# Shaping a minibinder against a SufE family protein

An isoleucine at the very start of a helix is the landmark of this site on a SufE family protein from a Chloroflexota bacterium. A loop carrying leucine and glycine leads into it, and nearby lie a lysine and a second helix with hydrophobic and charged side chains. The binder was a helical miniprotein of 65 residues.

Target sequence: MLACQLSSGNQAPVDNVPEPLIQILEELDSLDRVERAQYLLEMSDDFEEVPEEIATRPFPENRRVPKCESEAFIWAQDRDDGTLKFHYAVENPLGISARAMSVILDETMSGQPLDQVASVPPDIVHRIFGRQLSMGKGEGLAAMVELTSFEARQKLRGR

Starting binder: MLAITAAIVPAFLRRQGRHTLEEIIEMIRDLFPDDDFDDEELRAEVESLAREYAPWWREMERRSQ

Computed backbone of the complex, before any changes:
Amino acid sequence: MLACQLSSGNQAPVDNVPEPLIQILEELDSLDRVERAQYLLEMSDDFEEVPEEIATRPFPENRRVPKCESEAFIWAQDRDDGTLKFHYAVENPLGISARAMSVILDETMSGQPLDQVASVPPDIVHRIFGRQLSMGKGEGLAAMVELTSFEARQKLRGR
Amino acid sequence: MLAITAAIVPAFLRRQGRHTLEEIIEMIRDLFPDDDFDDEELRAEVESLAREYAPWWREMERRSQ
């Protein structure tokens, strides 16, 4: 049966996701694994932890990302234009992947249309970090995407 | 020598400041979680690259004796 090719094009609805996310995913798609690691290391250098006006240590457990070995936390701050500004904390300073993911999510999701942020699938972690993610790293990174998208979904529902 | 470590360890030494051997290994494992690195082989490789790219690391190692 040749119909499988015709039905597979809708698995990742990239058209209804933030444009900055599309551009970063396309950049990462062009990199080999060494280039990707260097890119992610450079992104992690831009990490800015949640400002003290929003949260101070110890961070509340209801903001914790489950299954994240680097101990990531997520906040969504309402903006006047009806979008969200996302903030993160990563307790492990050597957690390069979680810090890079925080920067990517903030740069590509903050200030974007809520319906687009709400539509971002967690499987983008495979395009960002490459091949299948296994064990704690993959689950924690996917949870960061899911929780960021969930904040936008909840905002939409509360309208 | 692992090709991944040869490409990455110099970047850590330039951008993240001074890190211990164990910290560099942890960052490598964080970025390549699906790779099954042998602990002793990885340590030896990182140590060799650190000595090549970070003379200060050798001085700290000598002082720890």

Every structure and binding outcome here was computed, and nothing was measured. A script chose the replacements, and each mutant was compared with the parent sequence, meaning the best design up to that point.

## Helix 2 and the flanking loops

The first mutant combined Glu23 to Phe with Phe32 to Met. In the binder, Glu23 had rested on target Leu94, and Phe32 on target Arg33 and Ala37. Built from the starting design, this variant was predicted to be the weaker binder and was dropped. It had no reliable docked position, so neither new side chain could be assigned contacts or blame.

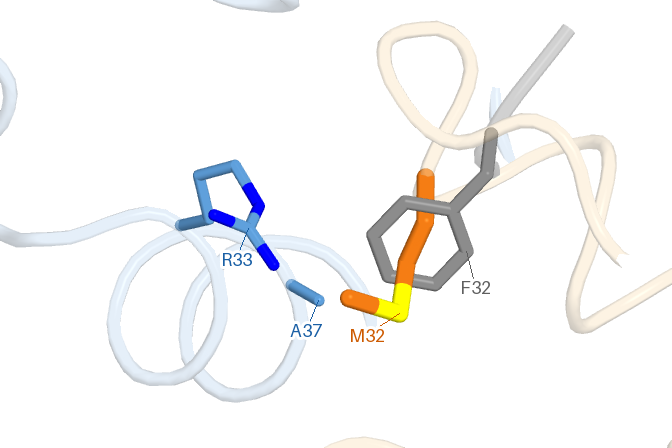
Phe32 to Met near Arg33 and Ala37, with the old side chain gray, the new one orange and target residues blue. In every panel, a dashed line is a polar contact in that particular model; only those that persist from model to model count as bonds in the text.

Leu21 to Ala changed a helix 2 residue that had no consistent contact with the target. In the predictions it appeared to boost binding, and it entered the parent sequence. Ala21 made no lasting contact either, leaving the gain unexplained by the interface. Alanine favors helices, so an effect on the binder's own fold was possible.

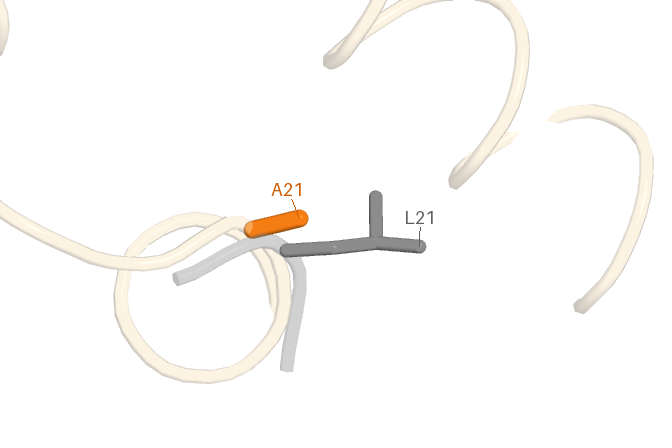
Leu21 to Ala, with no target residue close enough to draw.

Arg15 to Gly was evaluated with Phe32 to Tyr. Arg15 had lain against target Glu42 and Asp45, forming a salt bridge with the latter, while Phe32 covered Arg33 and Ala37. This mutant was expected to bind more weakly than the parent sequence, and its placement on the target was uncertain. Glycine removed a positive charge and probably loosened the loop, though the tyrosine could also have contributed.

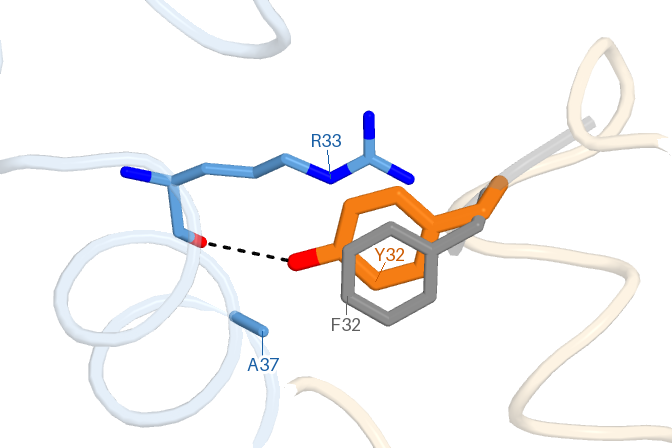
Phe32 to Tyr beside target Arg33 and Ala37.

## Helix 1 and its surroundings

Phe12 to Ile came with Gln16 to Pro. Phe12 had packed against target Leu41, while Gln16, in the following loop, had no regular partner on the target. The resulting variant was computed to be a far stronger binder, and both replacements were kept. Ile12 still met Leu41, and Pro16 stayed off the target. Elsewhere, binder Leu31 gained contact with Ala37, and the backbone of binder Ala7 lost its hydrogen bond to Gln38. A smaller side chain may have let the helices settle, or proline may have stiffened the loop, but neither was tested alone.

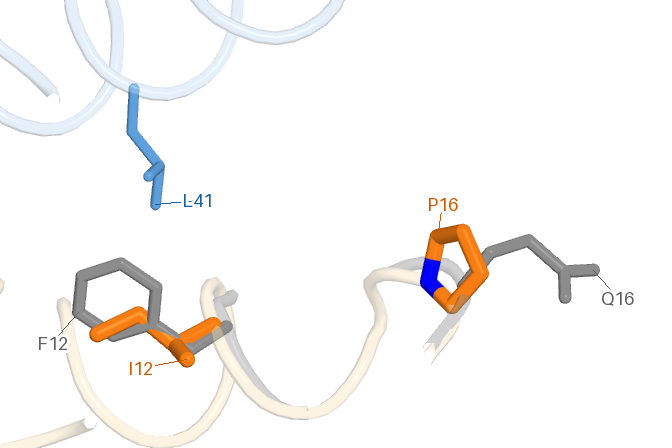
Phe12 to Ile and Gln16 to Pro, shown with target Leu41.

Next came Ile4 to Glu and Ile8 to Val. Ile4 had only grazed target Arg33 and Val34, whereas Ile8 sat against Ala37. According to the modelling, the pair compromised binding and was discarded. Glu4 formed a salt bridge with Arg33, but Val8 scarcely reached Ala37. Alanine offers only a methyl group, so shortening its partner plausibly left a gap.

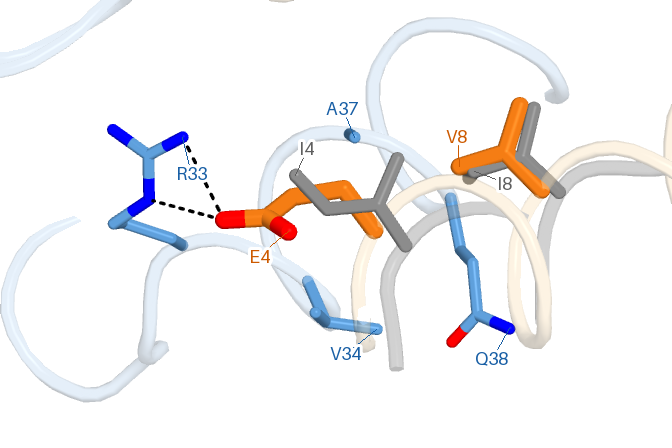
Ile8 to Val and Ile4 to Glu, with target Arg33, Val34, Ala37 and Gln38.

Ile4 to Glu was then paired with Tyr53 to His. Ile4 had its light touch on Arg33 and Val34, and Tyr53, in helix 3, had no steady hold on the target. Predicted binding was about as strong as that of the parent sequence, which stayed in place. Glu4 again bridged to Arg33, and His53 remained outside the interface.

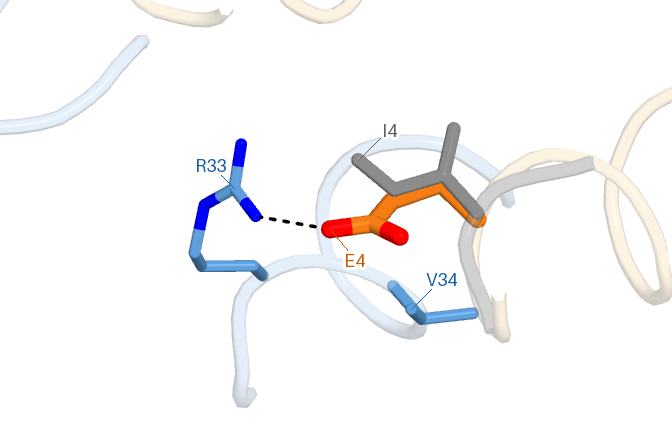
Ile4 to Glu next to target Arg33 and Val34.

## The hydrophobic patch around target Ala37 and Ile96

Arg15 to Tyr and Leu31 to Phe altered both sides of this patch. Arg15 had contacted target Leu41 and paired with Asp45, while Leu31 spanned Ala37 and Ile96. The variant was modelled as a much weaker binder and was set aside. No dependable complex emerged. Tyrosine could not supply the salt bridge, and phenylalanine may have been too bulky for the leucine's space; either might have accounted for the loss.

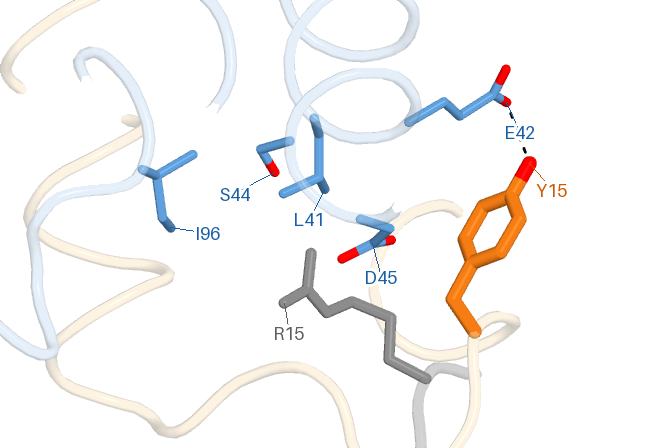
Arg15 to Tyr among target Leu41, Glu42, Ser44, Asp45 and Ile96.

Met27 to Ile changed a helix 2 residue lying across target Leu94 and Ile96. It appeared neutral in the calculations and was not adopted. Ile27 kept both partners, although binder Ile12 lost contact with Leu41. A branched hydrophobic side chain seemed able to cover this greasy surface about as well as flexible methionine.

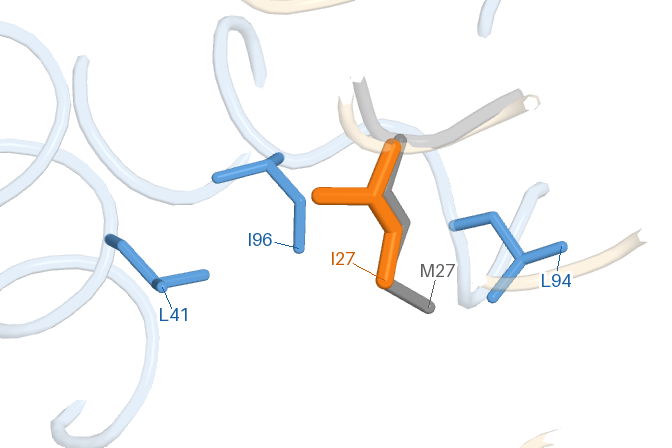
Met27 to Ile with target Leu41, Leu94 and Ile96.

## The rim around target Arg33 and Val34

Phe32 to Arg and Pro33 to Ala were evaluated together. Phe32 had lain on target Arg33 and Ala37, and Pro33 on Lys137. This mutant was predicted to bind more weakly, so the parent sequence stood. Arg32 hydrogen bonded through its backbone to Arg33 and also bonded to the backbone of Gln132, while Ala33 merely brushed Arg33. Binder Ile4 moved onto Arg33 and Val34, but Arg15 lost its packing on Asp45, and Asp34 its bond to the Ser134 backbone. The new polar contacts apparently could not make up for the lost ring packing and proline rigidity.

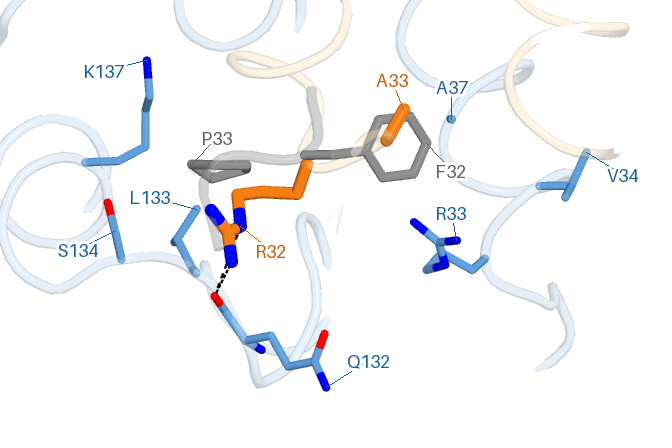
Phe32 to Arg and Pro33 to Ala, with target residues including Arg33, Ala37, Gln132 and Lys137.

Ile4 to Glu was next made alone, replacing the glancing contact with Arg33 and Val34. By prediction, this variant was neither stronger nor weaker, and it was not retained. The Arg33 salt bridge returned, and binder Asp34 picked up contact with Gln132. Exposed ion pairs often earn little because water competes for both charges. This result also pointed to Val8 as the likely liability in the earlier pairing.

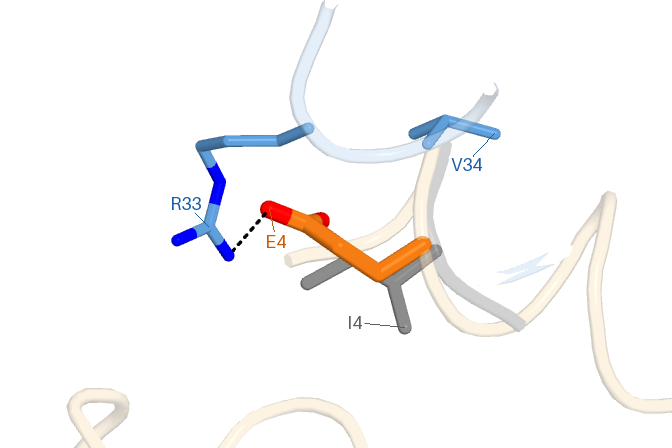
Ile4 to Glu on its own, beside target Arg33 and Val34.

Ala7 to Leu accompanied Phe32 to Tyr. Ala7 had just skimmed target Val34 and Gln38, and Phe32 had its usual place on Arg33 and Ala37. In the model, the combination severely compromised binding and was rejected. Leu7 packed on Val34, while Tyr32 kept the ring's contacts and added a hydrogen bond to the Arg33 backbone. Binder Arg15, however, ended up near the like charge of target Arg99. Extra bulk may have shifted the binder, though which replacement mattered was unclear.

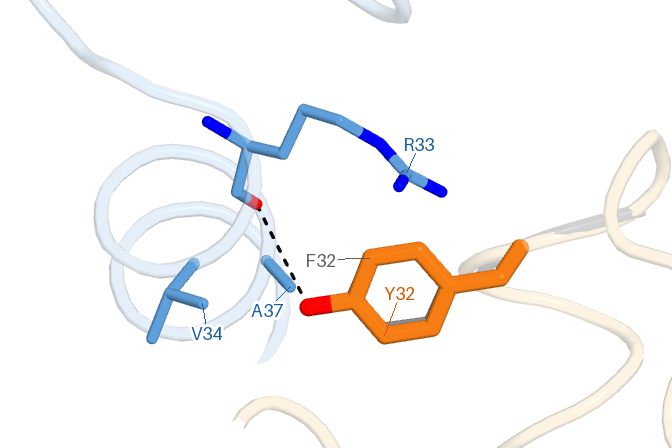
Phe32 to Tyr with target Arg33, Val34 and Ala37.

## The helix tip at target Ile96 and Ser97

Asp30 to Glu lengthened a binder side chain by one methylene. Asp30 had nestled against target Gly95, hydrogen bonded to the backbones of Ile96 and Ser97 and to the Ser97 side chain, and formed a salt bridge with Lys137. The mutant was expected to bind far more weakly than the parent sequence and went no further.

Glu30 held on to only the Ser97 backbone bond and the salt bridge. Binder Asp34 gained contact with Gln132 but lost its bond to the Ser134 backbone, and Ile12 left Leu41. A helix's first turn exposes backbone NH groups that welcome a carboxylate, and aspartate seemed to have just the reach to cap them. The charge was unchanged, so geometry was the likely cause.

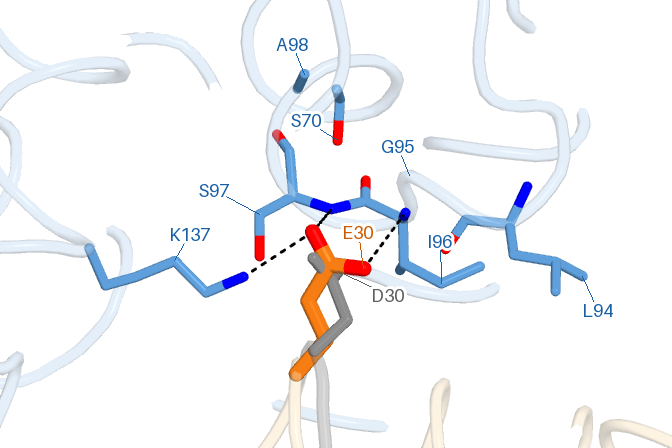
Asp30 to Glu near target Gly95, Ile96, Ser97 and Lys137.

## Positions outside the interface

Gly17 to Gln, in a loop, was combined with Ser48 to Arg in helix 3. Neither original residue had touched the target consistently. This variant was computed to be the stronger binder and became the parent sequence. The new side chains also lacked stable target contacts, so the interface offered no explanation. A less flexible loop or a steadier helix was conceivable, but the replacements were not separated.

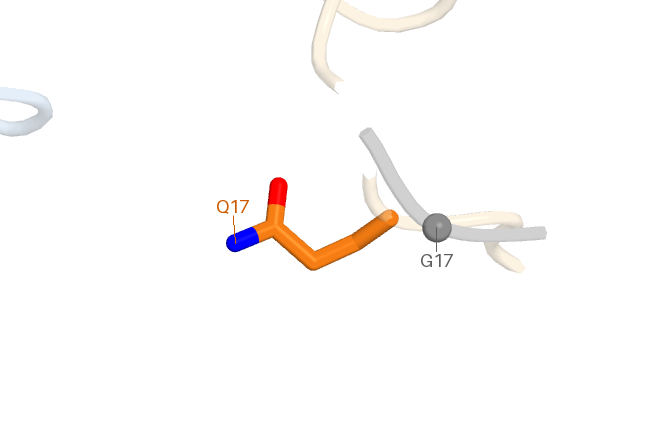
Gly17 to Gln, with no target residue near enough to be shown.

## Around target Leu94 and Val34

Glu26 to Lys was made with Phe32 to Tyr. Glu26 had hydrogen bonded to target Asn92 and leaned on Leu94, while Phe32 rested on Arg33 and Ala37. The predictions suggested that the pair impaired binding, and it was dropped. Lys26 still touched Leu94 but lost the Asn92 bond, and Tyr32 again added a bond to the Arg33 backbone. Losing the carboxylate may have hurt, but Tyr32 had also been present in other weakened mutants.

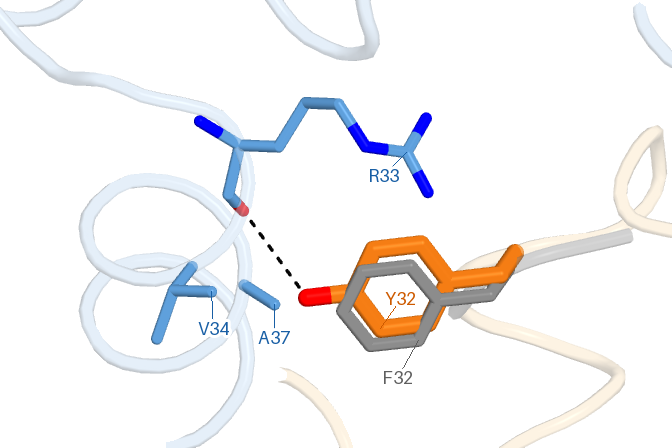
Phe32 to Tyr facing target Arg33, Val34 and Ala37.

Ala7 to Leu was evaluated again, now with Glu26 to Asp. In this parent sequence Ala7 packed on target Gln38, and Glu26 engaged Asn92 and Leu94. Predicted binding was much weaker, and neither replacement was kept. Leu7 met Val34 instead of Gln38, Asp26 lost Asn92 and hardly touched Leu94, and binder Asp34 lost its packing on Ser134. Aspartate was probably too short here, and leucine possibly too large.

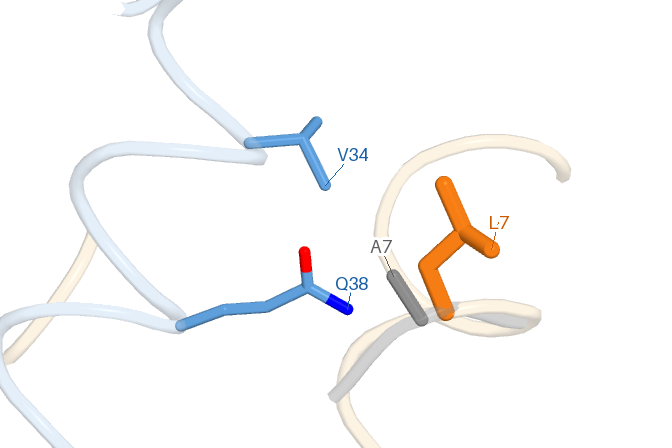
Ala7 to Leu beside target Val34 and Gln38.

Ala7 to Gln was joined by Met27 to Leu. Ala7 had sat against Gln38, and Met27 against Leu94 and Ile96. The variant was modelled as a far weaker binder and was not taken up. Gln7 switched to Val34, as leucine had, while Leu27 kept methionine's partners. The backbone of binder Asp30 gained a bond to Ser97, and Ile12 lost Leu41. Crowding at position 7 was the recurring suspect, although Leu27 could not be cleared.

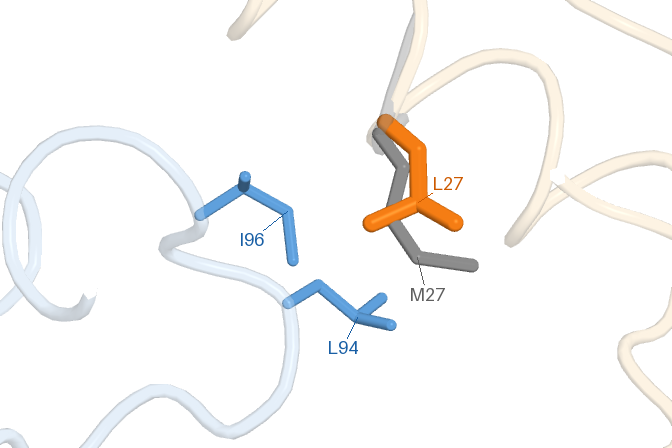
Met27 to Leu against target Leu94 and Ile96.

Met27 to Ile was retried in the updated parent sequence, where methionine still covered Leu94 and Ile96. The computed effect again appeared neutral, so Met27 stayed. Ile27 preserved both contacts, and Ile12 once more parted from Leu41. That contact therefore seemed dispensable, and its loss was unlikely by itself to explain the large declines in other mutants.

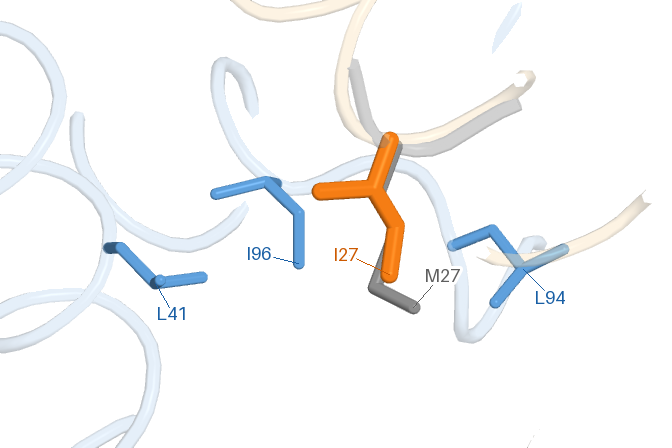
Met27 to Ile in the updated parent sequence, with target Leu41, Leu94 and Ile96.

## What this target wants from a binder

The best design carried Phe12 to Ile, Gln16 to Pro, Gly17 to Gln, Leu21 to Ala and Ser48 to Arg. It was predicted to bind far better than the starting binder, with a confidently modelled interface.

Final binder: MLAITAAIVPAILRRPQRHTAEEIIEMIRDLFPDDDFDDEELRAEVERLAREYAPWWREMERRSQ

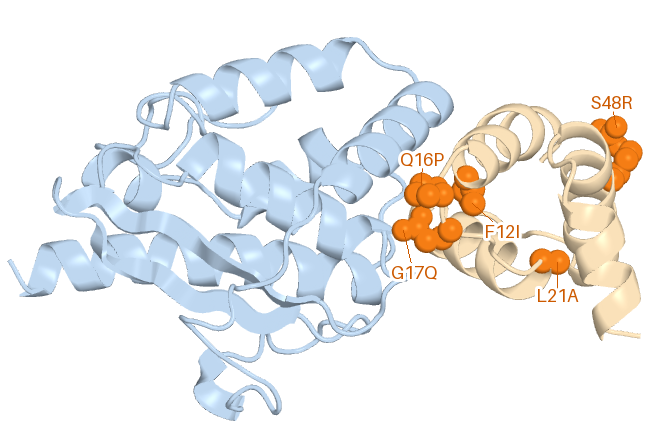
The whole final complex, with the target pale blue, the binder pale orange and side chains that differ from the start as orange spheres.

The predictions most clearly favored aspartate at binder position 30, capping the target helix at Ile96 and Ser97 while pairing with Lys137. Around it, they favored moderately sized hydrophobic side chains: methionine or isoleucine at 27 over Leu94 and Ile96, Leu31 between Ala37 and Ile96, and Ile8 against Ala37 and Gln38. Ile12 near Leu41 and Pro16 were favored as a pair, and other gains came from positions off the interface.

At the edges, the favored design kept Arg15 for target Asp45, Glu23 on Leu94, Glu26 for Asn92, Phe32 on Arg33 and Ala37, Pro33 on Lys137, Asp34 at Ser134 and Asp35 for Arg33. Support for these was less direct, since they were changed only in pairs or not at all.

The predictions argued against glutamate at 30 and, more tentatively, against enlarging Ala7 or Leu31, shortening Ile8, or replacing Arg15, Glu26 or Phe32. An extra salt bridge from position 4 brought no predicted benefit, so the modelling favored close fit over simply adding contacts.